Mutating a Minibinder for a Lipoyl-Binding Domain

The target is a lipoyl-binding domain-containing protein from Lactobacillales.

Target sequence: MQKEVLFPKLSEKIENGVVISLRKEIGEEIHKGEVLYEVETDKAVHEIESTDCGTVLEFKVEEGDTVTVGDVIGTIDEDGVDKNGCKN

Starting binder sequence: GPEEALEALKAKVRAEFKKIEEELKEPRAELTEEELDEKRLLLLDFVRQMVKAPGGKAFYKEMKDVPIGLLVEIHAARDEYEARMAAANQ

Folding the sequences together gives this model.
Amino acid sequence: MQKEVLFPKLSEKIENGVVISLRKEIGEEIHKGEVLYEVETDKAVHEIESTDCGTVLEFKVEEGDTVTVGDVIGTIDEDGVDKNGCKN
Amino acid sequence: GPEEALEALKAKVRAEFKKIEEELKEPRAELTEEELDEKRLLLLDFVRQMVKAPGGKAFYKEMKDVPIGLLVEIHAARDEYEARMAAANQ
């Protein structure tokens, strides 16, 4: 099952940021709580953790890109079959 | 050629990041919020230049913890500056 990863509303005052790191490669597994990417905003550097388990299918952004709340960062194949340490 | 352009960019990036690192380490130098923001924007601009340059993505992947660490330090310095200003205005 494929899920879109959206750039979240980090705080009331943050509308955008710059992607400074993609911490996974396409084809890598990711678990809930692992850092998927990092974004620099005018407030701080934010580590954005995955809320899903699965395999990274695609990044729709590159390091250096500006992103806005709600933009699609990428997609994860939520392959929940027999994933130890991840319940969904 | 393209190889020479990439090596020139690498050298410039290394020099600029080292310069910013040294400026942040000077505790006697009092950086204003404006000066810190200028360094932040400069760092982001170099990140973009590296990623867009042919071969630059591989270079950035190797060394990205350097500008990320500097950005973290810049934000910490801004927070410290604001805390000092708030305390001074009590």
């Amino acid at each position: 099952m494929q899920k879109e990863v959206l750039f979240p509303k980090l705080s009331e005052k943050i509308e955008n940021g710059v992607v400074i790191s993609l911490r996974k490669e396409i084809g890598e597994e990711i678990h809930k709580g692992e850092v998927l990417y990092e974004v620099e905003t005018d407030k701080a550097v934010h580590e954005i953790e995955s809320t899903d388990c699965g395999t990274v299918l695609e990044f729709k952004v590159e390091e250096g890109d500006t992103v806005t709340v709600g933009d699609v960062i990428g997609t994860i194949d939520e392959d929940g079959v027999d994933k130890n340490g991840c319940k969904n | 050629g393209p190889e020479e352009a990439l090596e020139a960019l690498k050298a410039k990036v290394r020099a600029e990041f080292k310069k910013i690192e040294e400026e942040l380490k000077e505790p006697r130098a009092e950086l204003t919020e404006e000066e810190l923001d200028e360094k932040r924007l400069l760092l982001l601009d170099f990140v973009r230049q590296m990623v867009k340059a042919p071969g630059g993505k591989a270079f950035y992947k190797e060394m990205k913890d350097v500008p990320i660490g500097l950005l973290v330090e810049i934000h910490a310095a801004r927070d410290e500056y604001e805390a000092r200003m708030a305390a001074a205005n009590q």

All structures and outcomes here are computed predictions, not laboratory measurements.

The first mutant is His75Phe. The binder's His75 hydrogen-bonds to target Glu40 and the backbone of Thr41 and Lys43, and packs against the Asp42 to Ala44 stretch. With His75Phe, the binder is expected to bind far less tightly. No reliable pose emerges, perhaps because in this setting the ring needs hydrogen bonds that phenylalanine cannot make.

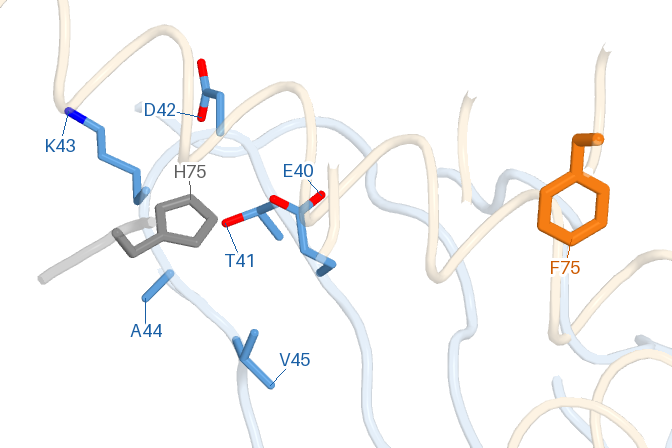
His75Phe near target Glu40 to Val45, with the old side chain gray, the new one orange and target residues blue, as in all close-ups. These views use one predicted model apiece and draw its polar contacts as dashes; the text goes by what most predictions agree on, which may be fewer bonds.

Val51Tyr + Asp65Asn + Leu71Tyr + Val72Thr replaces residues that touch, respectively, target Glu63, Arg23 (by a salt bridge), Ile20 and Glu40, and Val45. Predicted binding drops steeply. The binder's placement becomes uncertain, and added bulk, added polarity and lost charge cannot be separated as causes.

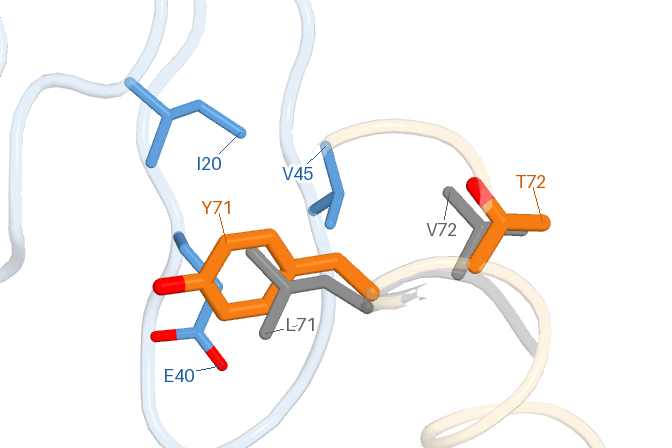
Leu71Tyr and Val72Thr near target Ile20, Glu40 and Val45.

Pro67His alters a helix 3 residue with no steady target contact. The binder bearing it is predicted to stick far better and becomes the working design. His67 makes no steady contact either, but binder Lys64 no longer sits close to the like charge of target Arg23. Removing a proline, which lacks a backbone amide hydrogen, may also steady the helix.

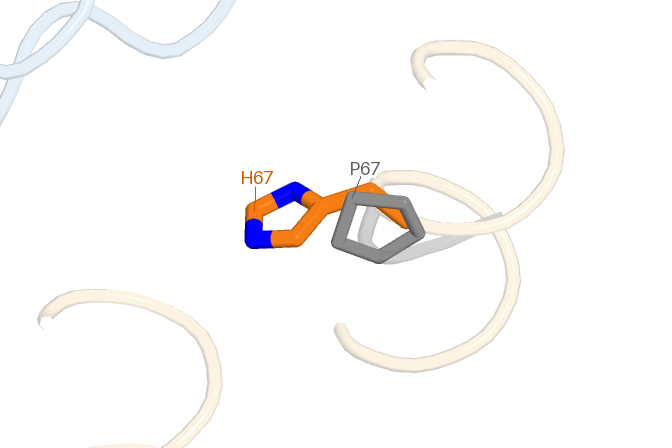
Pro67His, with no target residue near enough to draw.

Lys64Tyr replaces a lysine that hydrogen-bonds to target Ser21 and the Leu22 backbone and pairs with Glu63. The mutant is expected to bind far less tightly. It has no dependable pose, suggesting that the present surroundings cannot accommodate the ring or make up for the lost salt bridge.

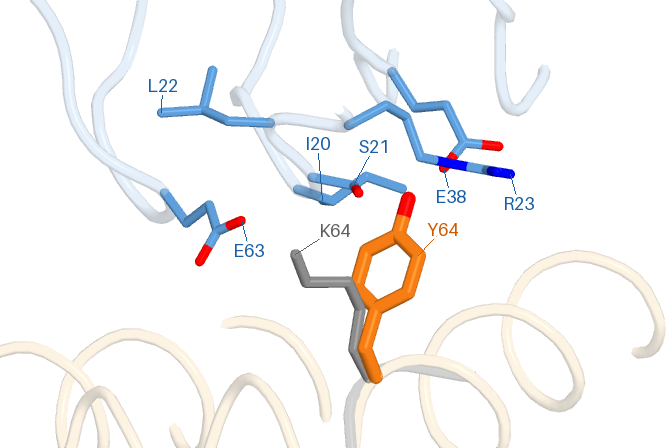
Lys64Tyr near target Ile20 to Arg23 and Glu63.

Arg48Tyr changes a helix 2 arginine that hydrogen-bonds to target Thr66 and the Gly64 backbone. Modelled binding falls sharply. Tyr48 lies against target Val18 and Thr66, and the binder shifts, pulling its Leu44 off Val18 and its Val51 off Glu63. The long, flexible hydrogen-bond donor probably helps hold the helix in register.

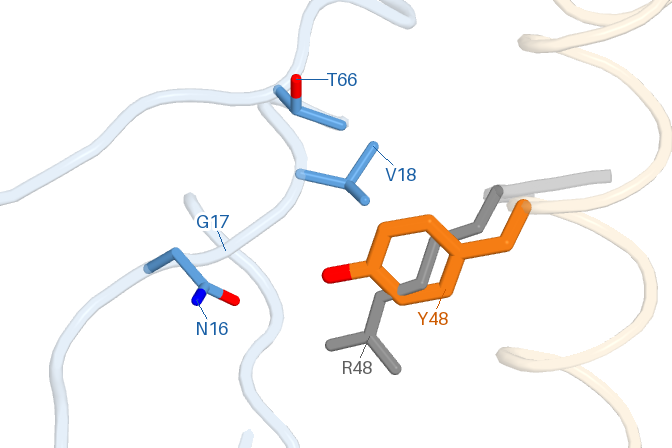
Arg48Tyr near target Val18 and Thr66.

Leu44Arg + Arg48Val + Ile68Tyr + His75Tyr alters both contacting helices. Leu44 rests on target Val18 and Glu40, and Ile68 on target Ile20, while Arg48 and His75 supply hydrogen bonds. This binder is predicted to stick far worse than the working design. It finds no convincing pose, and no single mutation can be blamed.

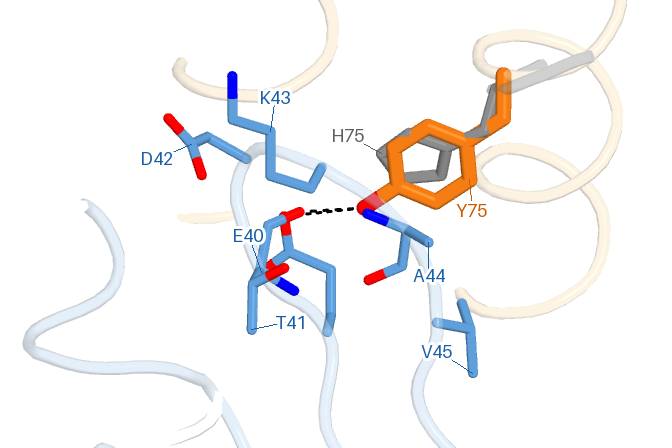
His75Tyr near target Glu40 to Val45.

His75Ile puts a branched aliphatic side chain in place of the ring beside target Asp42 to Ala44. Binding is expected to be less tight. Ile75 keeps no steady contact, and binder Val72 leaves target Val45. A flat ring probably covers this turn better.

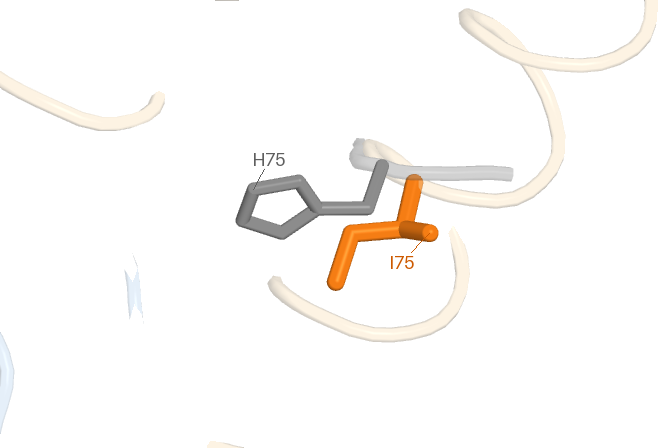
His75Ile, with no target residue near enough to draw.

Lys57Gly removes the side chain that forms a salt bridge with target Glu62. The predicted change in binding is downward. Gly57 has no lasting contact, so the lost charge pair is a likely cause, although glycine can also loosen a helix.

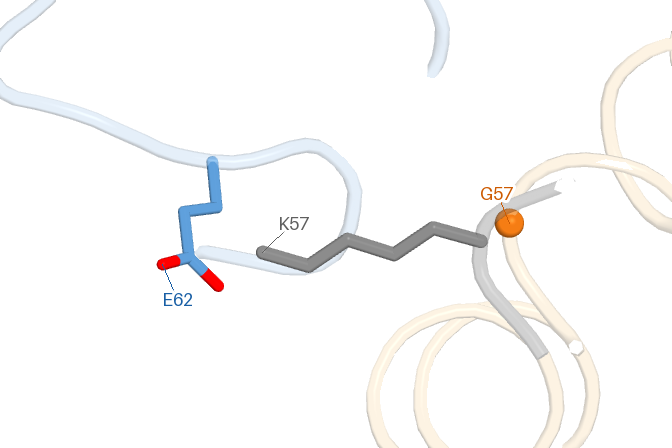
Lys57Gly near target Glu62.

Leu44Ala shortens the leucine lying on target Val18 and Glu40. The binder bearing it is predicted to stick far worse. Ala44 only grazes Val18, while binder Arg48 loses target Thr66 and binder Val72 loses target Val45. The leucine's bulk seems to support the wider interface.

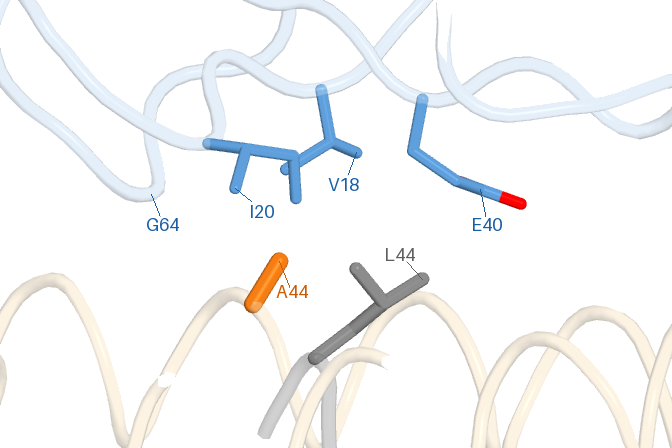
Leu44Ala near target Val18, Ile20 and Glu40.

Lys57Ser + Lys64Ile + Ile68Tyr + Leu71Phe removes the lysines paired with target Glu62 and Glu63 and enlarges the side chains on target Ile20. Far looser binding is expected. No trustworthy pose results; lost charges, crowding or both could be responsible.

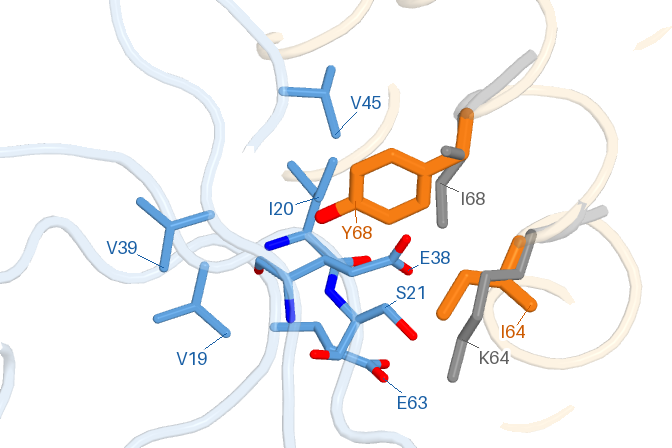
Ile68Tyr and Lys64Ile near target Ile20, Ser21, Val45 and Glu63.

Val47Leu lengthens a helix 2 side chain that touches target Glu63. Predicted binding rises steeply, and this mutant becomes the working design. Leu47 reaches target Ile20 and Gly64, probably burying nonpolar surface beyond the valine's reach. Leucine also suits a helix better.

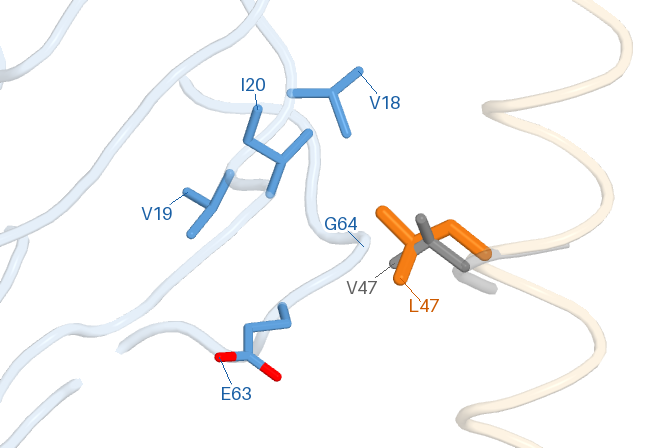
Val47Leu near target Ile20, Glu63 and Gly64.

Next comes Tyr60Ala + Lys64Tyr + Val72Arg + His75Phe. Tyr60 hydrogen-bonds to the target's Ile20 backbone and touches Glu63. Lys64 contacts target Ser21 and Glu63, Val72 rests on target Val45, and His75 meets the target's Glu40 to Ala44 turn. This binder is predicted to stick better and becomes the working design.

Ala60 makes no steady contact, but Tyr64 spreads across target Ile20 to Arg23 and hydrogen-bonds to Glu63 and the Leu22 backbone. Arg72 forms a salt bridge with target Glu47, and Phe75 lies along the turn. Lys64Tyr and His75Phe each fared very poorly alone in earlier designs, so context matters. Removing Tyr60 may make room for Tyr64, one helical turn away, and Arg72 may offset the lost histidine hydrogen bonds, but neither idea is tested separately.

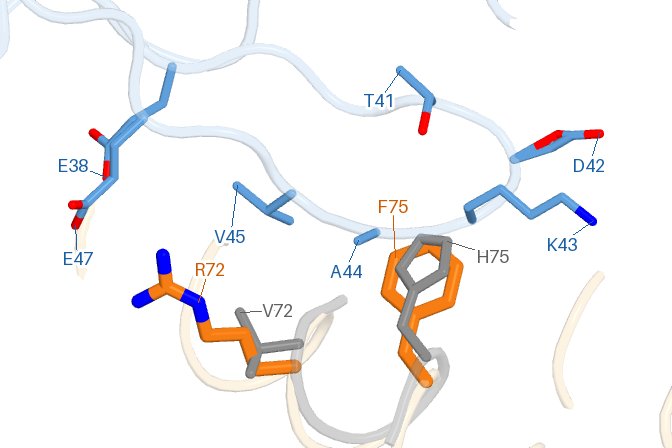
His75Phe and Val72Arg near target Asp42 to Val45 and Glu47.

Arg40Ile + Arg48His + Tyr64His + Phe75Leu replaces the arginines contacting target Glu40 and Gly64, along with the rings over target Ser21 and Asp42. The mutant is expected to bind far less tightly. Its pose is unresolved, and with so many contact residues changed, the cause is too.

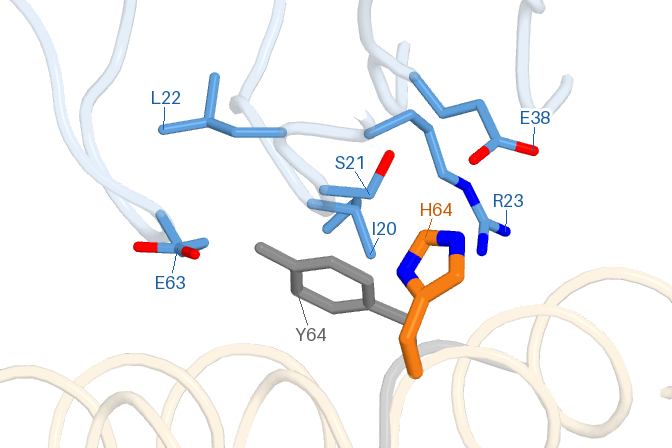
Tyr64His near target Ile20 to Arg23 and Glu63.

In Lys57Arg + Tyr64Lys + His67Leu + Ala88Arg, the outgoing Lys57 pairs with target Glu62, Tyr64 covers target Ile20 to Arg23, His67 now touches target Ile20, and Ala88 has no steady contact. Modelled binding declines sharply. Arg57 keeps the salt bridge, and Arg88 gains no partner. Lys64 pairs with target Glu63 but sits near the positive Arg23, and Leu67 loses Ile20, either of which may contribute.

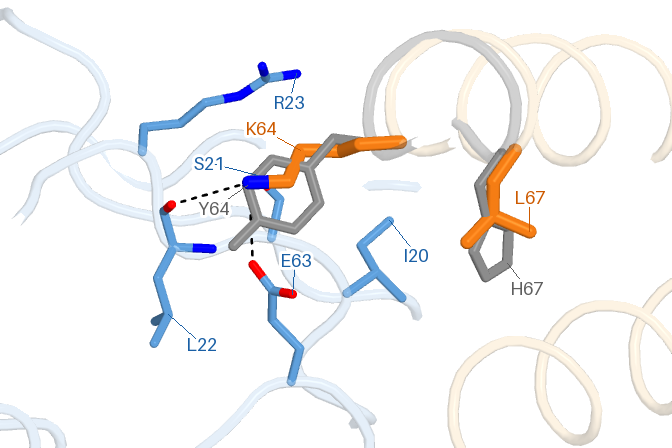
Tyr64Lys and His67Leu near target Ile20 to Arg23 and Glu63.

Tyr64Lys alone exchanges only the ring spanning target Ile20 to Arg23 and Glu63. This binder is predicted to stick worse than the working design. Lys64 pairs with Glu63 but misses Ile20, and binder Ile68 loses target Glu38 and Val45. Tyrosine's broader coverage appears preferable in this setting. The decline is smaller than in the previous mutant, suggesting that the other mutations there added to the loss.

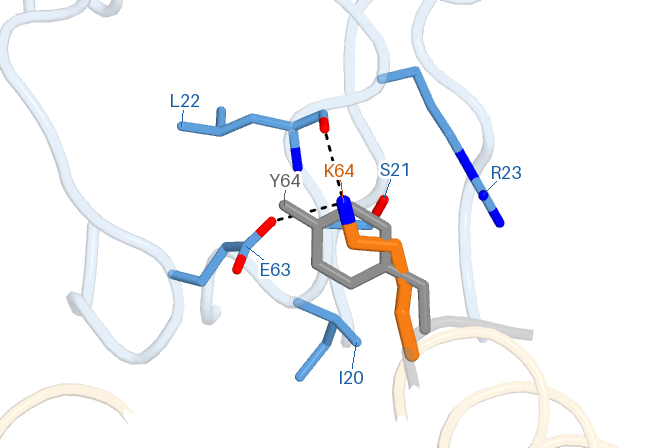
Tyr64Lys near target Ile20 to Arg23 and Glu63.

His67Lys replaces the ring resting on target Ile20. With it, the binder is expected to bind far less tightly. Lys67 hydrogen-bonds to the Ile20 backbone, but binder Tyr64 and Leu71 lose their packing on that residue. The new hydrogen bond seems a poor trade for this nonpolar contact.

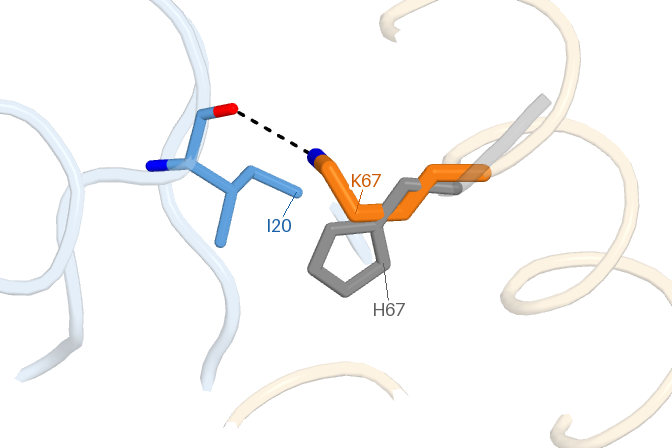
His67Lys near target Ile20.

Arg78Lys changes the arginine that hydrogen-bonds to the target's Asp42 backbone. Predicted binding stays about level, and the mutation is not kept. Lys78 merely brushes Asp42, suggesting that this hydrogen bond contributes little.

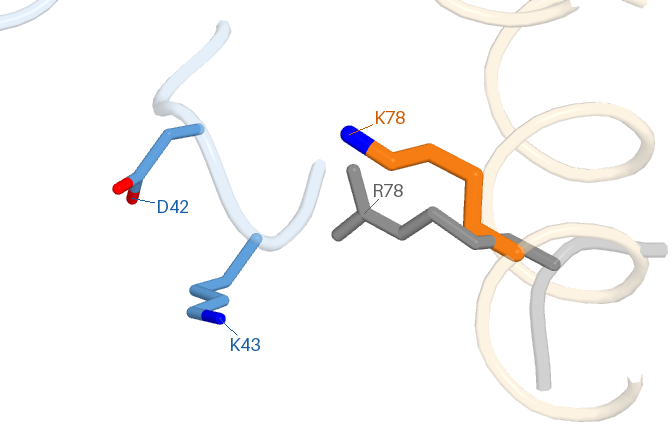
Arg78Lys near target Asp42 and Lys43.

The best design carries Val47Leu + Tyr60Ala + Lys64Tyr + Pro67His + Val72Arg + His75Phe. Its interface is modelled with confidence, and it is predicted to bind far better than the starting binder.

Final binder sequence: GPEEALEALKAKVRAEFKKIEEELKEPRAELTEEELDEKRLLLLDFLRQMVKAPGGKAFAKEMYDVHIGLLREIFAARDEYEARMAAANQ

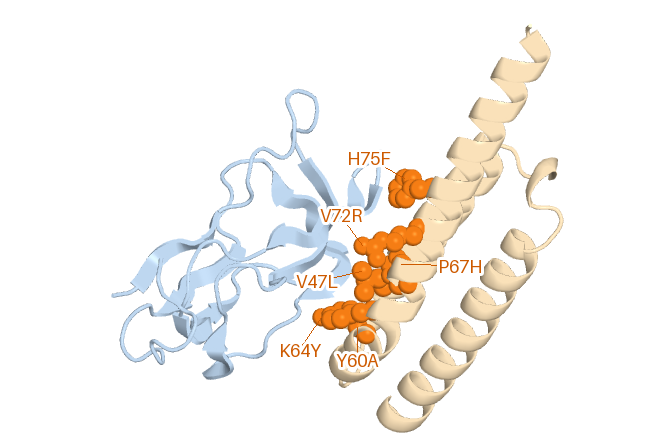
The final complex, with the target pale blue, the binder pale orange and side chains that differ from the start as orange spheres.

The predictions favor a binder that covers the target's exposed nonpolar residues. Leu44 sits on target Val18, while Leu47, Tyr64, His67, Ile68 and Leu71 gather around target Ile20. Leucine is favored over smaller side chains at 44 and 47, and histidine over proline or lysine at 67. Position 75 suits a flat ring against target Asp42 to Ala44. Phe75 and Tyr64, however, are favored only in the design that also has Leu47, Ala60 and Arg72.

Around this core, the predictions favor polar partners for a largely acidic rim. Binder Arg48 hydrogen-bonds to the target's Gly64 backbone, and Lys57 pairs with target Glu62. Binder Arg40, Lys61, Arg72 and Asp65 pair with target Glu40, Glu25, Glu47 and Arg23, respectively, although none is tested alone. Position 78 accepts arginine or lysine. The changes to avoid are shrinking Leu44, stripping Lys57, putting tyrosine at 48 or isoleucine at 75, disturbing the packing on target Ile20, and introducing the rings at 64 or 75 without regard to their neighbors.